# Side-chain changes in a minibinder for Azospirillum OmpA

The starting design is a 66-residue minibinder that lays two helices against outer membrane protein OmpA from an unclassified Azospirillum. All structures are computed, and every statement about binding is a prediction drawn from the modeled interface.

Target: MISFKRALICAGLFGWLAVGMAGANDGKLSKEEIRRRLAEQGEACKLPNPPPDVHCRGMGVDIGVSSPPVVNERLRVELQITFDYNSDVLTAEAKRVLDELGEILASESFKQSRFEIAGHTDAKGTDDYNRRLSKRRATAARAYLVEKFSIPANRLEVQGYGANRLAKPTDPLDGANRRVEIFNVGQVM

Starting design: DEETKEKYNDYLQEYKFDEGLQEIFKNLKKSGKFDEELEKDYEENLEDMKELKEILKKYAEKLKKQ

The two are predicted to dock like this:
């Protein structure tokens, strides 16, 4: 009975012709794709009933929630921001990524938008420590954007979510878990 | 022991990160881009550095006793 069904699975049909779609593509987002996703998030937040998988200001989470928001994976904006522990807190690569983001956030299209910068860590350390660490990393990104692009700090909320949403759950200590997410949470009133 | 040494080095790296962040805040103060929200961030960073310093002292003492 069970063996017969397993044999049918082993005879596997030819759905592989549809396999290999872009859904397995985990490459870096282009500046254009970042702009598109942030714009779409902002438009969704204008709806009377925003989708539950879009993070908007005023969804009962304005007071610094302890849990990461539900995220539409198609609209997710995650940036690998690497940090230097020497005299410069941000690496040259991290500054290049933040420069692209800063140009988008400072543009006329986003002049009225508010954003959340959400920091994440790997699973090393306690929850309380990781929340503070992830917030410090989000704070460094915010400070850079304010310094270089003169974006008003009150347009950039920072949150630290620690290790409560790993990018690689099967490898909790991997450096890819140390990242920053960006949300367009709607417009300034 | 090796676990204690690893944790000491990890906390030391986080302390060095916070020192670098202090430098960014100093530059923002010089440029006149330092508002009330950034002041909160600066104060929180100082508190984190104090905590990390105490943790580092604790681990350094453990390493001496080994």
């Amino acid at each position: 009975m069970i063996s017969f069904k397993r044999a049918l699975i082993c005879a596997g049909l030819f759905g592989w012709l549809a396999v290999g779609m872009a859904g397995a593509n985990d490459g870096k987002l282009s500046k254009e794709e970042i702009r598109r996703r942030l714009a779409e998030q902002g438009e969704a937040c204008k709806l009377p009933n925003p989708p539950p998988d879009v993070h908007c200001r005023g969804m009962g989470v304005d007071i610094g929630v302890s849990s990461p928001p539900v995220v539409n994976e198609r609209l997710r904006v995650e940036l690998q921001i690497t940090f230097d522990y020497n005299s410069d807190v941000l690496t040259a690569e991290a500054k290049r990524v933040l420069d692209e983001l800063g140009e988008i956030l400072a543009s006329e299209s986003f002049k009225q938008s508010r954003f959340e910068i959400a920091g994440h860590t790997d699973a090393k350390g306690t929850d309380d420590y990781n929340r503070r660490l992830s917030k410090r990393r989000a704070t460094a990104a915010r400070a850079y954007l304010v310094e270089k692009f003169s974006i008003p700090a009150n347009r950039l909320e920072v949150q630290g979510y620690g290790a409560n949403r790993l990018a690689k759950p099967t490898d909790p200590l991997d450096g890819a878990n140390r990242r920053v997410e960006i949300f367009n949470v709607g417009q300034v009133m | 022991d090796e676990e204690t040494k690893e944790k000491y080095n990890d906390y030391l790296q986080e302390y060095k990160f916070d020192e670098g962040l202090q430098e960014i805040f100093k530059n923002l103060k010089k440029s006149g881009k330092f508002d009330e929200e950034l002041e909160k961030d600066y104060e929180e960073n100082l508190e984190d550095m104090k905590e990390l310093k105490e943790i580092l002292k604790k681990y350094a003492e453990k390493l001496k006793k080994q």

The binder's first helix follows a target helix from Y129 to E147 and also reaches the target loop bearing F83, Y85 and V89. Its second helix pairs acidic side chains with target R132, K135, R136 and R142. Each design mutates the template, the best binder so far.

## 1. L21→Q and E37→D

Binder L21, in the first helix, rests on target A140, while E37, in the second, grazes target R142 and A153. As long as both mutations are included, the binder is predicted to underperform the template. No reliable pose emerges, so contacts cannot explain the loss.

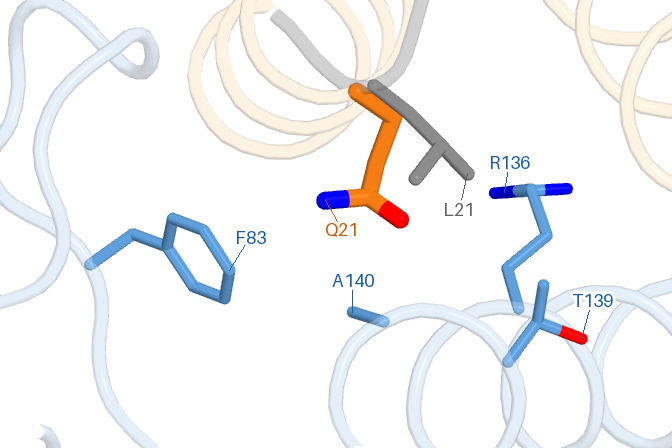
L21→Q near target F83, R136, T139 and A140, with the old side chain gray, the new one orange and target residues blue. In every panel, a dashed line is a polar contact in that particular model; only those that persist from model to model count as bonds in the text.

## 2. Q13→E and E37→V

Binder Q13 lies against target Y85, and E37 is again at the fringe of the interface. Against the template, this variant wins on predicted affinity, and both mutations are kept. E13 still meets Y85, while V37 settles against target A153 and N154. A small nonpolar side chain may suit that patch, although either mutation could be responsible.

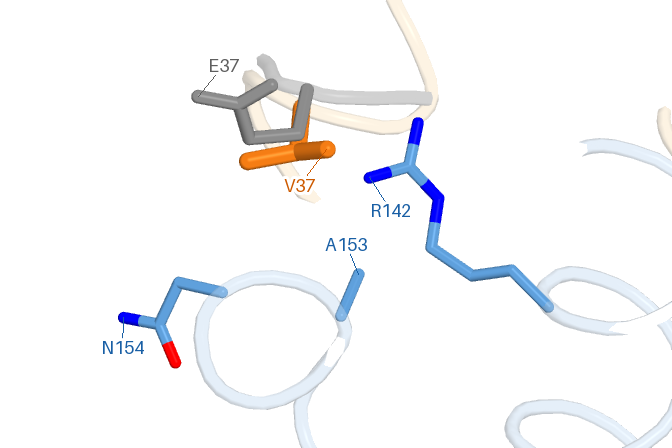
E37→V near target R142, A153 and N154.

## 3. E14→L

In the template's first helix, E14 touches target Y129 and forms salt bridges with R132 and R136. Modeled binding of the variant shows a gain over the template, which it replaces. L14 nestles among target Y129, R132, L133 and R136, and binder E13 gains a hydrogen bond to Y129. Covering the ring, the leucine and the arginines' aliphatic stems apparently outweighs the lost charge pairing.

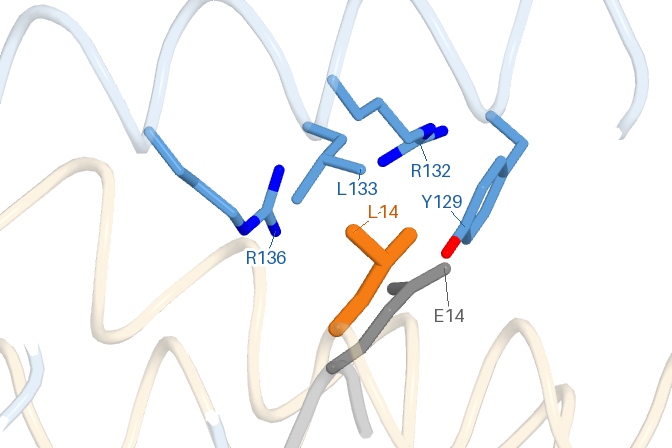
E14→L near target Y129, R132, L133 and R136.

## 4. L21→I and D48→E

Binder L21 now touches target R136 and A140, and D48, in the second helix, pairs with R136. Once these mutations are made, the binder is expected to grip more loosely than the template. E48 preserves the salt bridge, but both I21 and binder F17 lose A140. Isoleucine's branching near the backbone may fit poorly here, though its effect is not isolated.

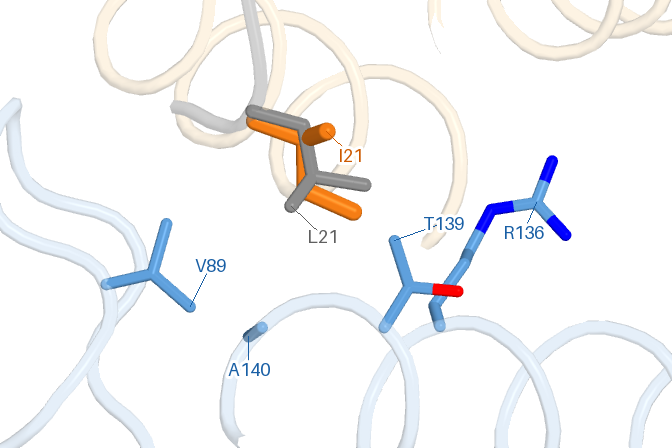
L21→I near target V89, R136, T139 and A140.

## 5. D41→E

Binder D41, in the second helix, forms a salt bridge with target R142. Modeling suggests that the variant retains about the same affinity, so the template stands. E41 keeps the bridge and adds contact with target T139, implying that either length of acid serves.

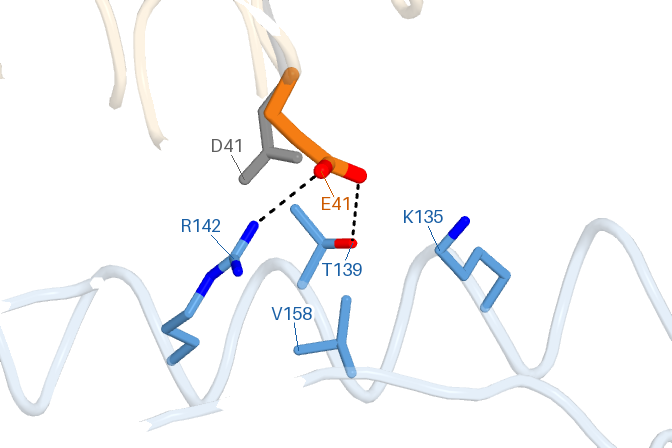
D41→E near target K135, T139, R142 and V158.

## 6. D18→Y and E44→P

Binder D18 leans on target R136 and pairs with its charge, whereas E44 has no lasting target contact. Once both mutations are made, the predicted interaction is severely undermined. The model finds no dependable pose. Tyrosine removes a charge partner and proline tends to disrupt helices, so either could be the cause.

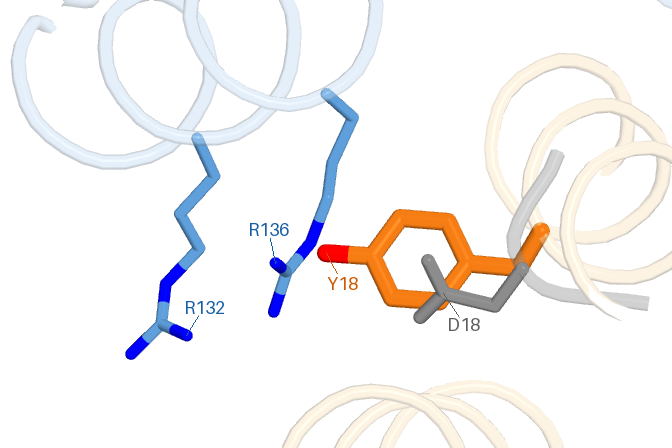
D18→Y near target R132 and R136.

## 7. L14→W, D18→W and G20→W

Along the binder's first helix, L14 sits among target Y129, R132, L133 and R136, D18 pairs with R136, and G20 brushes V89. With these tryptophans included, the binder is predicted to underperform the template by a wide margin. W20 reaches target V89, L90 and A140, but W14 loses both arginines, and W18 touches L133 and R136 without a salt bridge. Binder D10 and E13 also lose target Y129, suggesting that the added bulk shifts the helix.

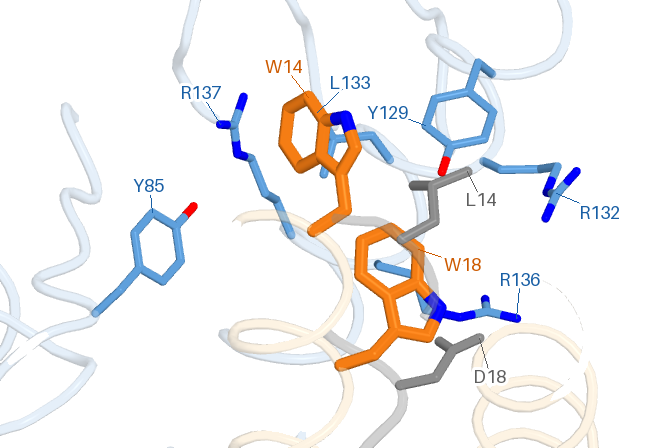
L14→W and D18→W near target Y129, R132, L133 and R136.

## 8. K16→E, L21→F and D35→N

Binder K16 skims target Y85 and N86, L21 contacts R136 and A140, and D35, in the connecting loop, skims A153 and N154. Against the template, the variant loses on predicted affinity. E16 has no consistent partner, and N35 only grazes A153. F21 adds target T139, but binder D18 fits less closely against R136 and L28 loses target A143. The larger ring may displace its neighbors, though the mutations cannot be separated.

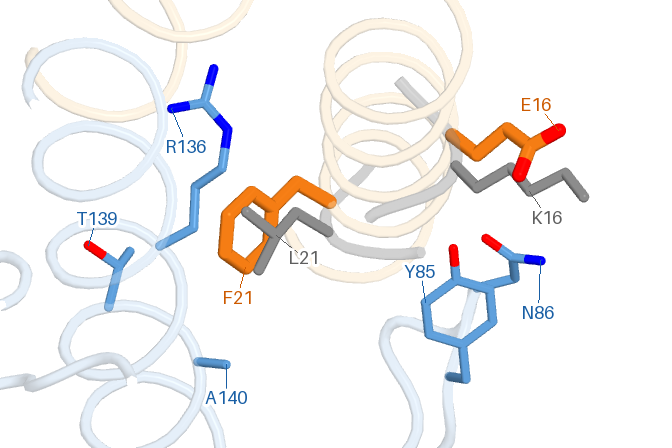
L21→F and K16→E near target Y85, N86, R136, T139 and A140.

## 9. I24→F, L38→I and E47→Q

Binder I24, in the first helix, touches target V89. In the second, L38 touches target A153 and E47 has no regular partner. Computed binding shows a gain over the template, and all three mutations carry forward. F24 spans target V89, L90, A143 and Y144, while I38 and Q47 behave like their predecessors. Fuller coverage of this hydrophobic patch is a plausible but untested explanation.

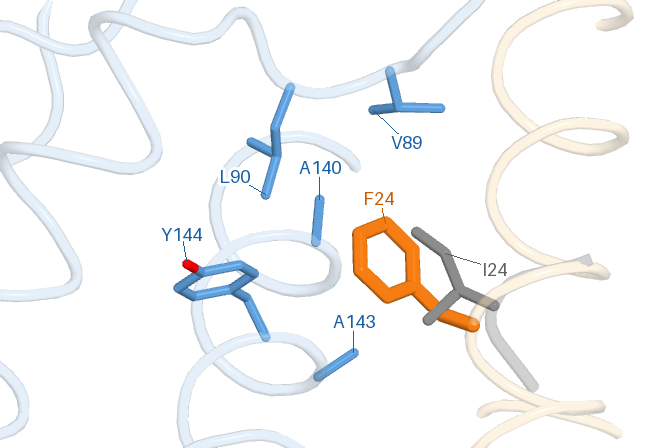
I24→F near target V89, L90, A140, A143 and Y144.

## 10. K7→E, F25→L, F34→A and E44→D

Binder K7, early in the first helix, brushes target T126. F25 and F34 make no sustained target contact, and E44 now pairs with target K135. Once these mutations are made, the binder is expected to grip more tightly, and it becomes the template.

E7 rests on T126, and binder Y11 gains hydrogen bonds to T126 and the backbone of target Y129. L25 and D44 only graze the target, A34 stays clear, and binder E13, L14 and F17 each shed some contact. Better seating of the helix's beginning may compensate, but no single mutation can be credited.

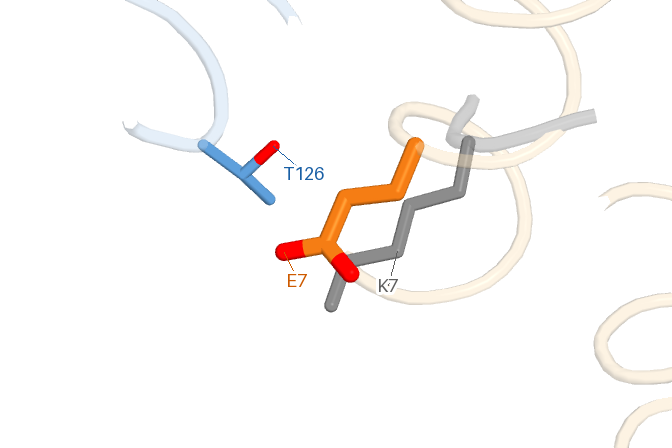
K7→E near target T126.

## 11. F17→H and K33→M

Binder F17 sits among target F83, V89, R136, R137 and A140, while K33, in the loop, hydrogen-bonds to the backbone of target E147. Modeling suggests that the variant loses affinity. H17 touches only target F83 and Y85, and M33 meets E147 and S150 without the hydrogen bond. The smaller, more polar ring probably fills the pocket poorly, and the lost bond may also matter.

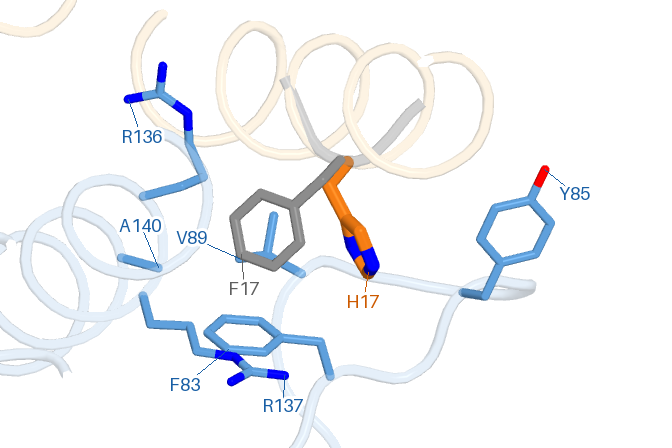
F17→H near target F83, Y85, V89, R136, R137 and A140.

## 12. D18→W and L21→F

Binder D18 pairs with target R136, and L21 lies across R136, T139 and A140. With both replaced, the predicted interaction is greatly weakened. W18 contacts target R132 and R136, and F21 extends to A143, but the salt bridge disappears and binder F17 loses target F83, V89 and R137. The new rings seem to gain contact at F17's expense.

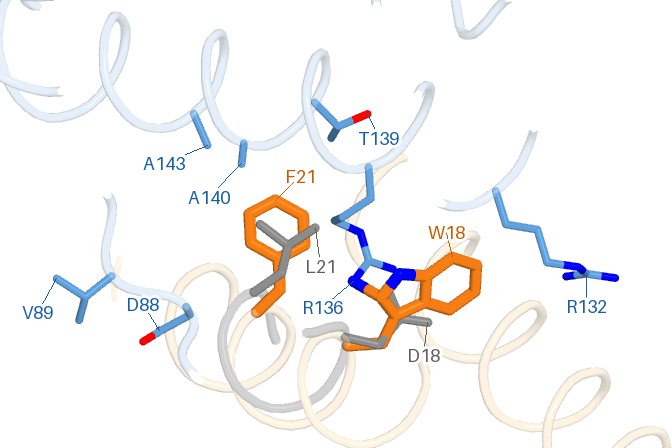
L21→F and D18→W near target R132, R136, T139, A140 and A143.

## 13. D35→L

Binder D35 only skims target A153 and N154 from the loop. As long as this mutation is included, the binder is predicted to fall far short of the template. L35 finds no stable partner, while binder F24, L28 and V37 lose target E147, V146 and N154, respectively. Aspartate may shape the loop and thereby position both helices, which would also fit the earlier loss with N35.

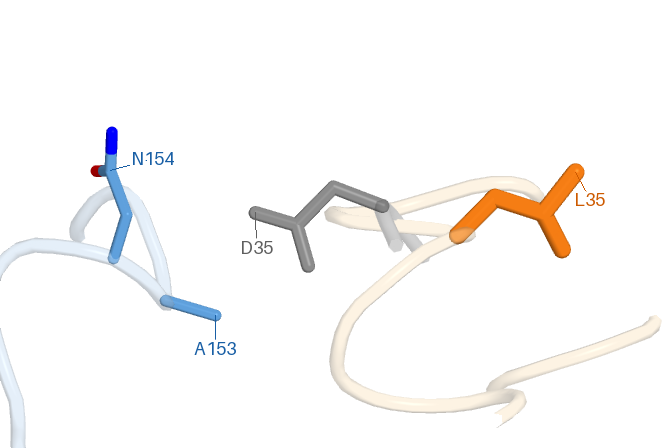
D35→L near target A153 and N154.

## 14. D10→E, F17→L and D41→M

Binder D10 touches target Y129, F17 occupies the pocket between target F83 and A140, and D41 touches T139 and pairs with R142. Against the template, the variant loses heavily on predicted affinity. E10 keeps Y129, but L17 retains only target R136, and M41 meets R142 without a salt bridge. An underfilled pocket and the missing charge are both likely contributors.

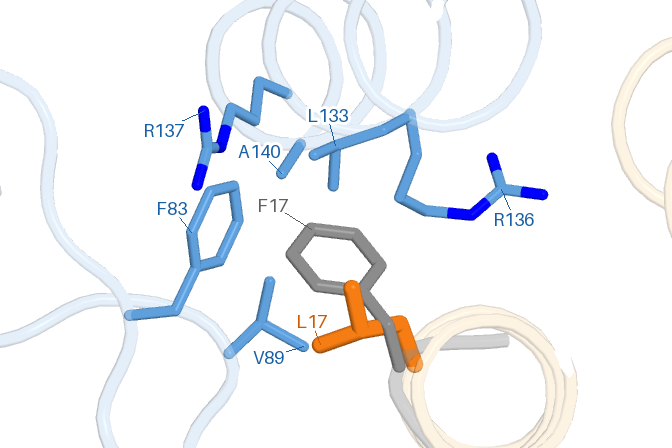
F17→L near target F83, V89, L133, R136, R137 and A140.

## 15. G20→A and Y42→F

Binder G20 brushes target V89, and Y42, in the second helix, has no persistent target contact. Modeled binding shows parity with the template, which is retained. A20 lightly touches target Y85 and V89, F42 stays clear, and binder Y11 loses its hydrogen bond to the target backbone. Both positions appear to tolerate these small changes.

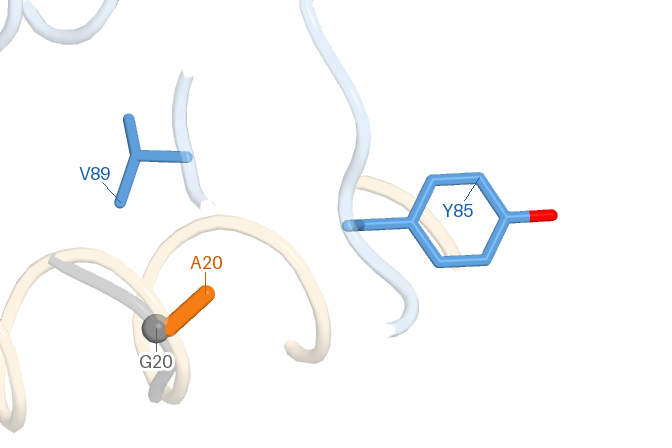
G20→A near target Y85 and V89.

## What the target asks of a binder

Design 10 is the best overall, with a confidently modeled interface and predicted binding far stronger than at the start. It carries K7→E, Q13→E, E14→L, I24→F, F25→L, F34→A, E37→V, L38→I, E44→D and E47→Q.

Final design: DEETKEEYNDYLELYKFDEGLQEFLKNLKKSGKADEVIEKDYEDNLQDMKELKEILKKYAEKLKKQ

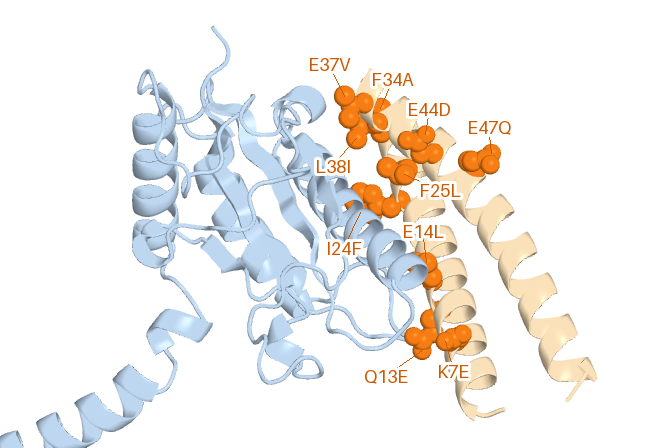
The final complex, with the target pale blue, the binder pale orange and side chains that differ from the start as orange spheres.

The predictions favor a hydrophobic stripe along the binder's first helix: L14 against target Y129 and L133, F17 between F83 and A140, L21 over A140, and F24 beside A143 and Y144. Binder Y11 adds hydrogen bonds near target T126, while the nonpolar V37 and I38 cover target A153.

Alongside this stripe, they favor acids facing the target's arginines: binder D18 and D48 at R136, D48 and E51 at R132, and aspartate or glutamate at position 41 for R142. The binder's loop fares best with K33 and D35.

The predictions argue against leucine at 35 and, from combined mutations only, against aromatic rings at 18, tryptophan at 14 or 20, proline at 44, smaller side chains at 17, and replacing L21.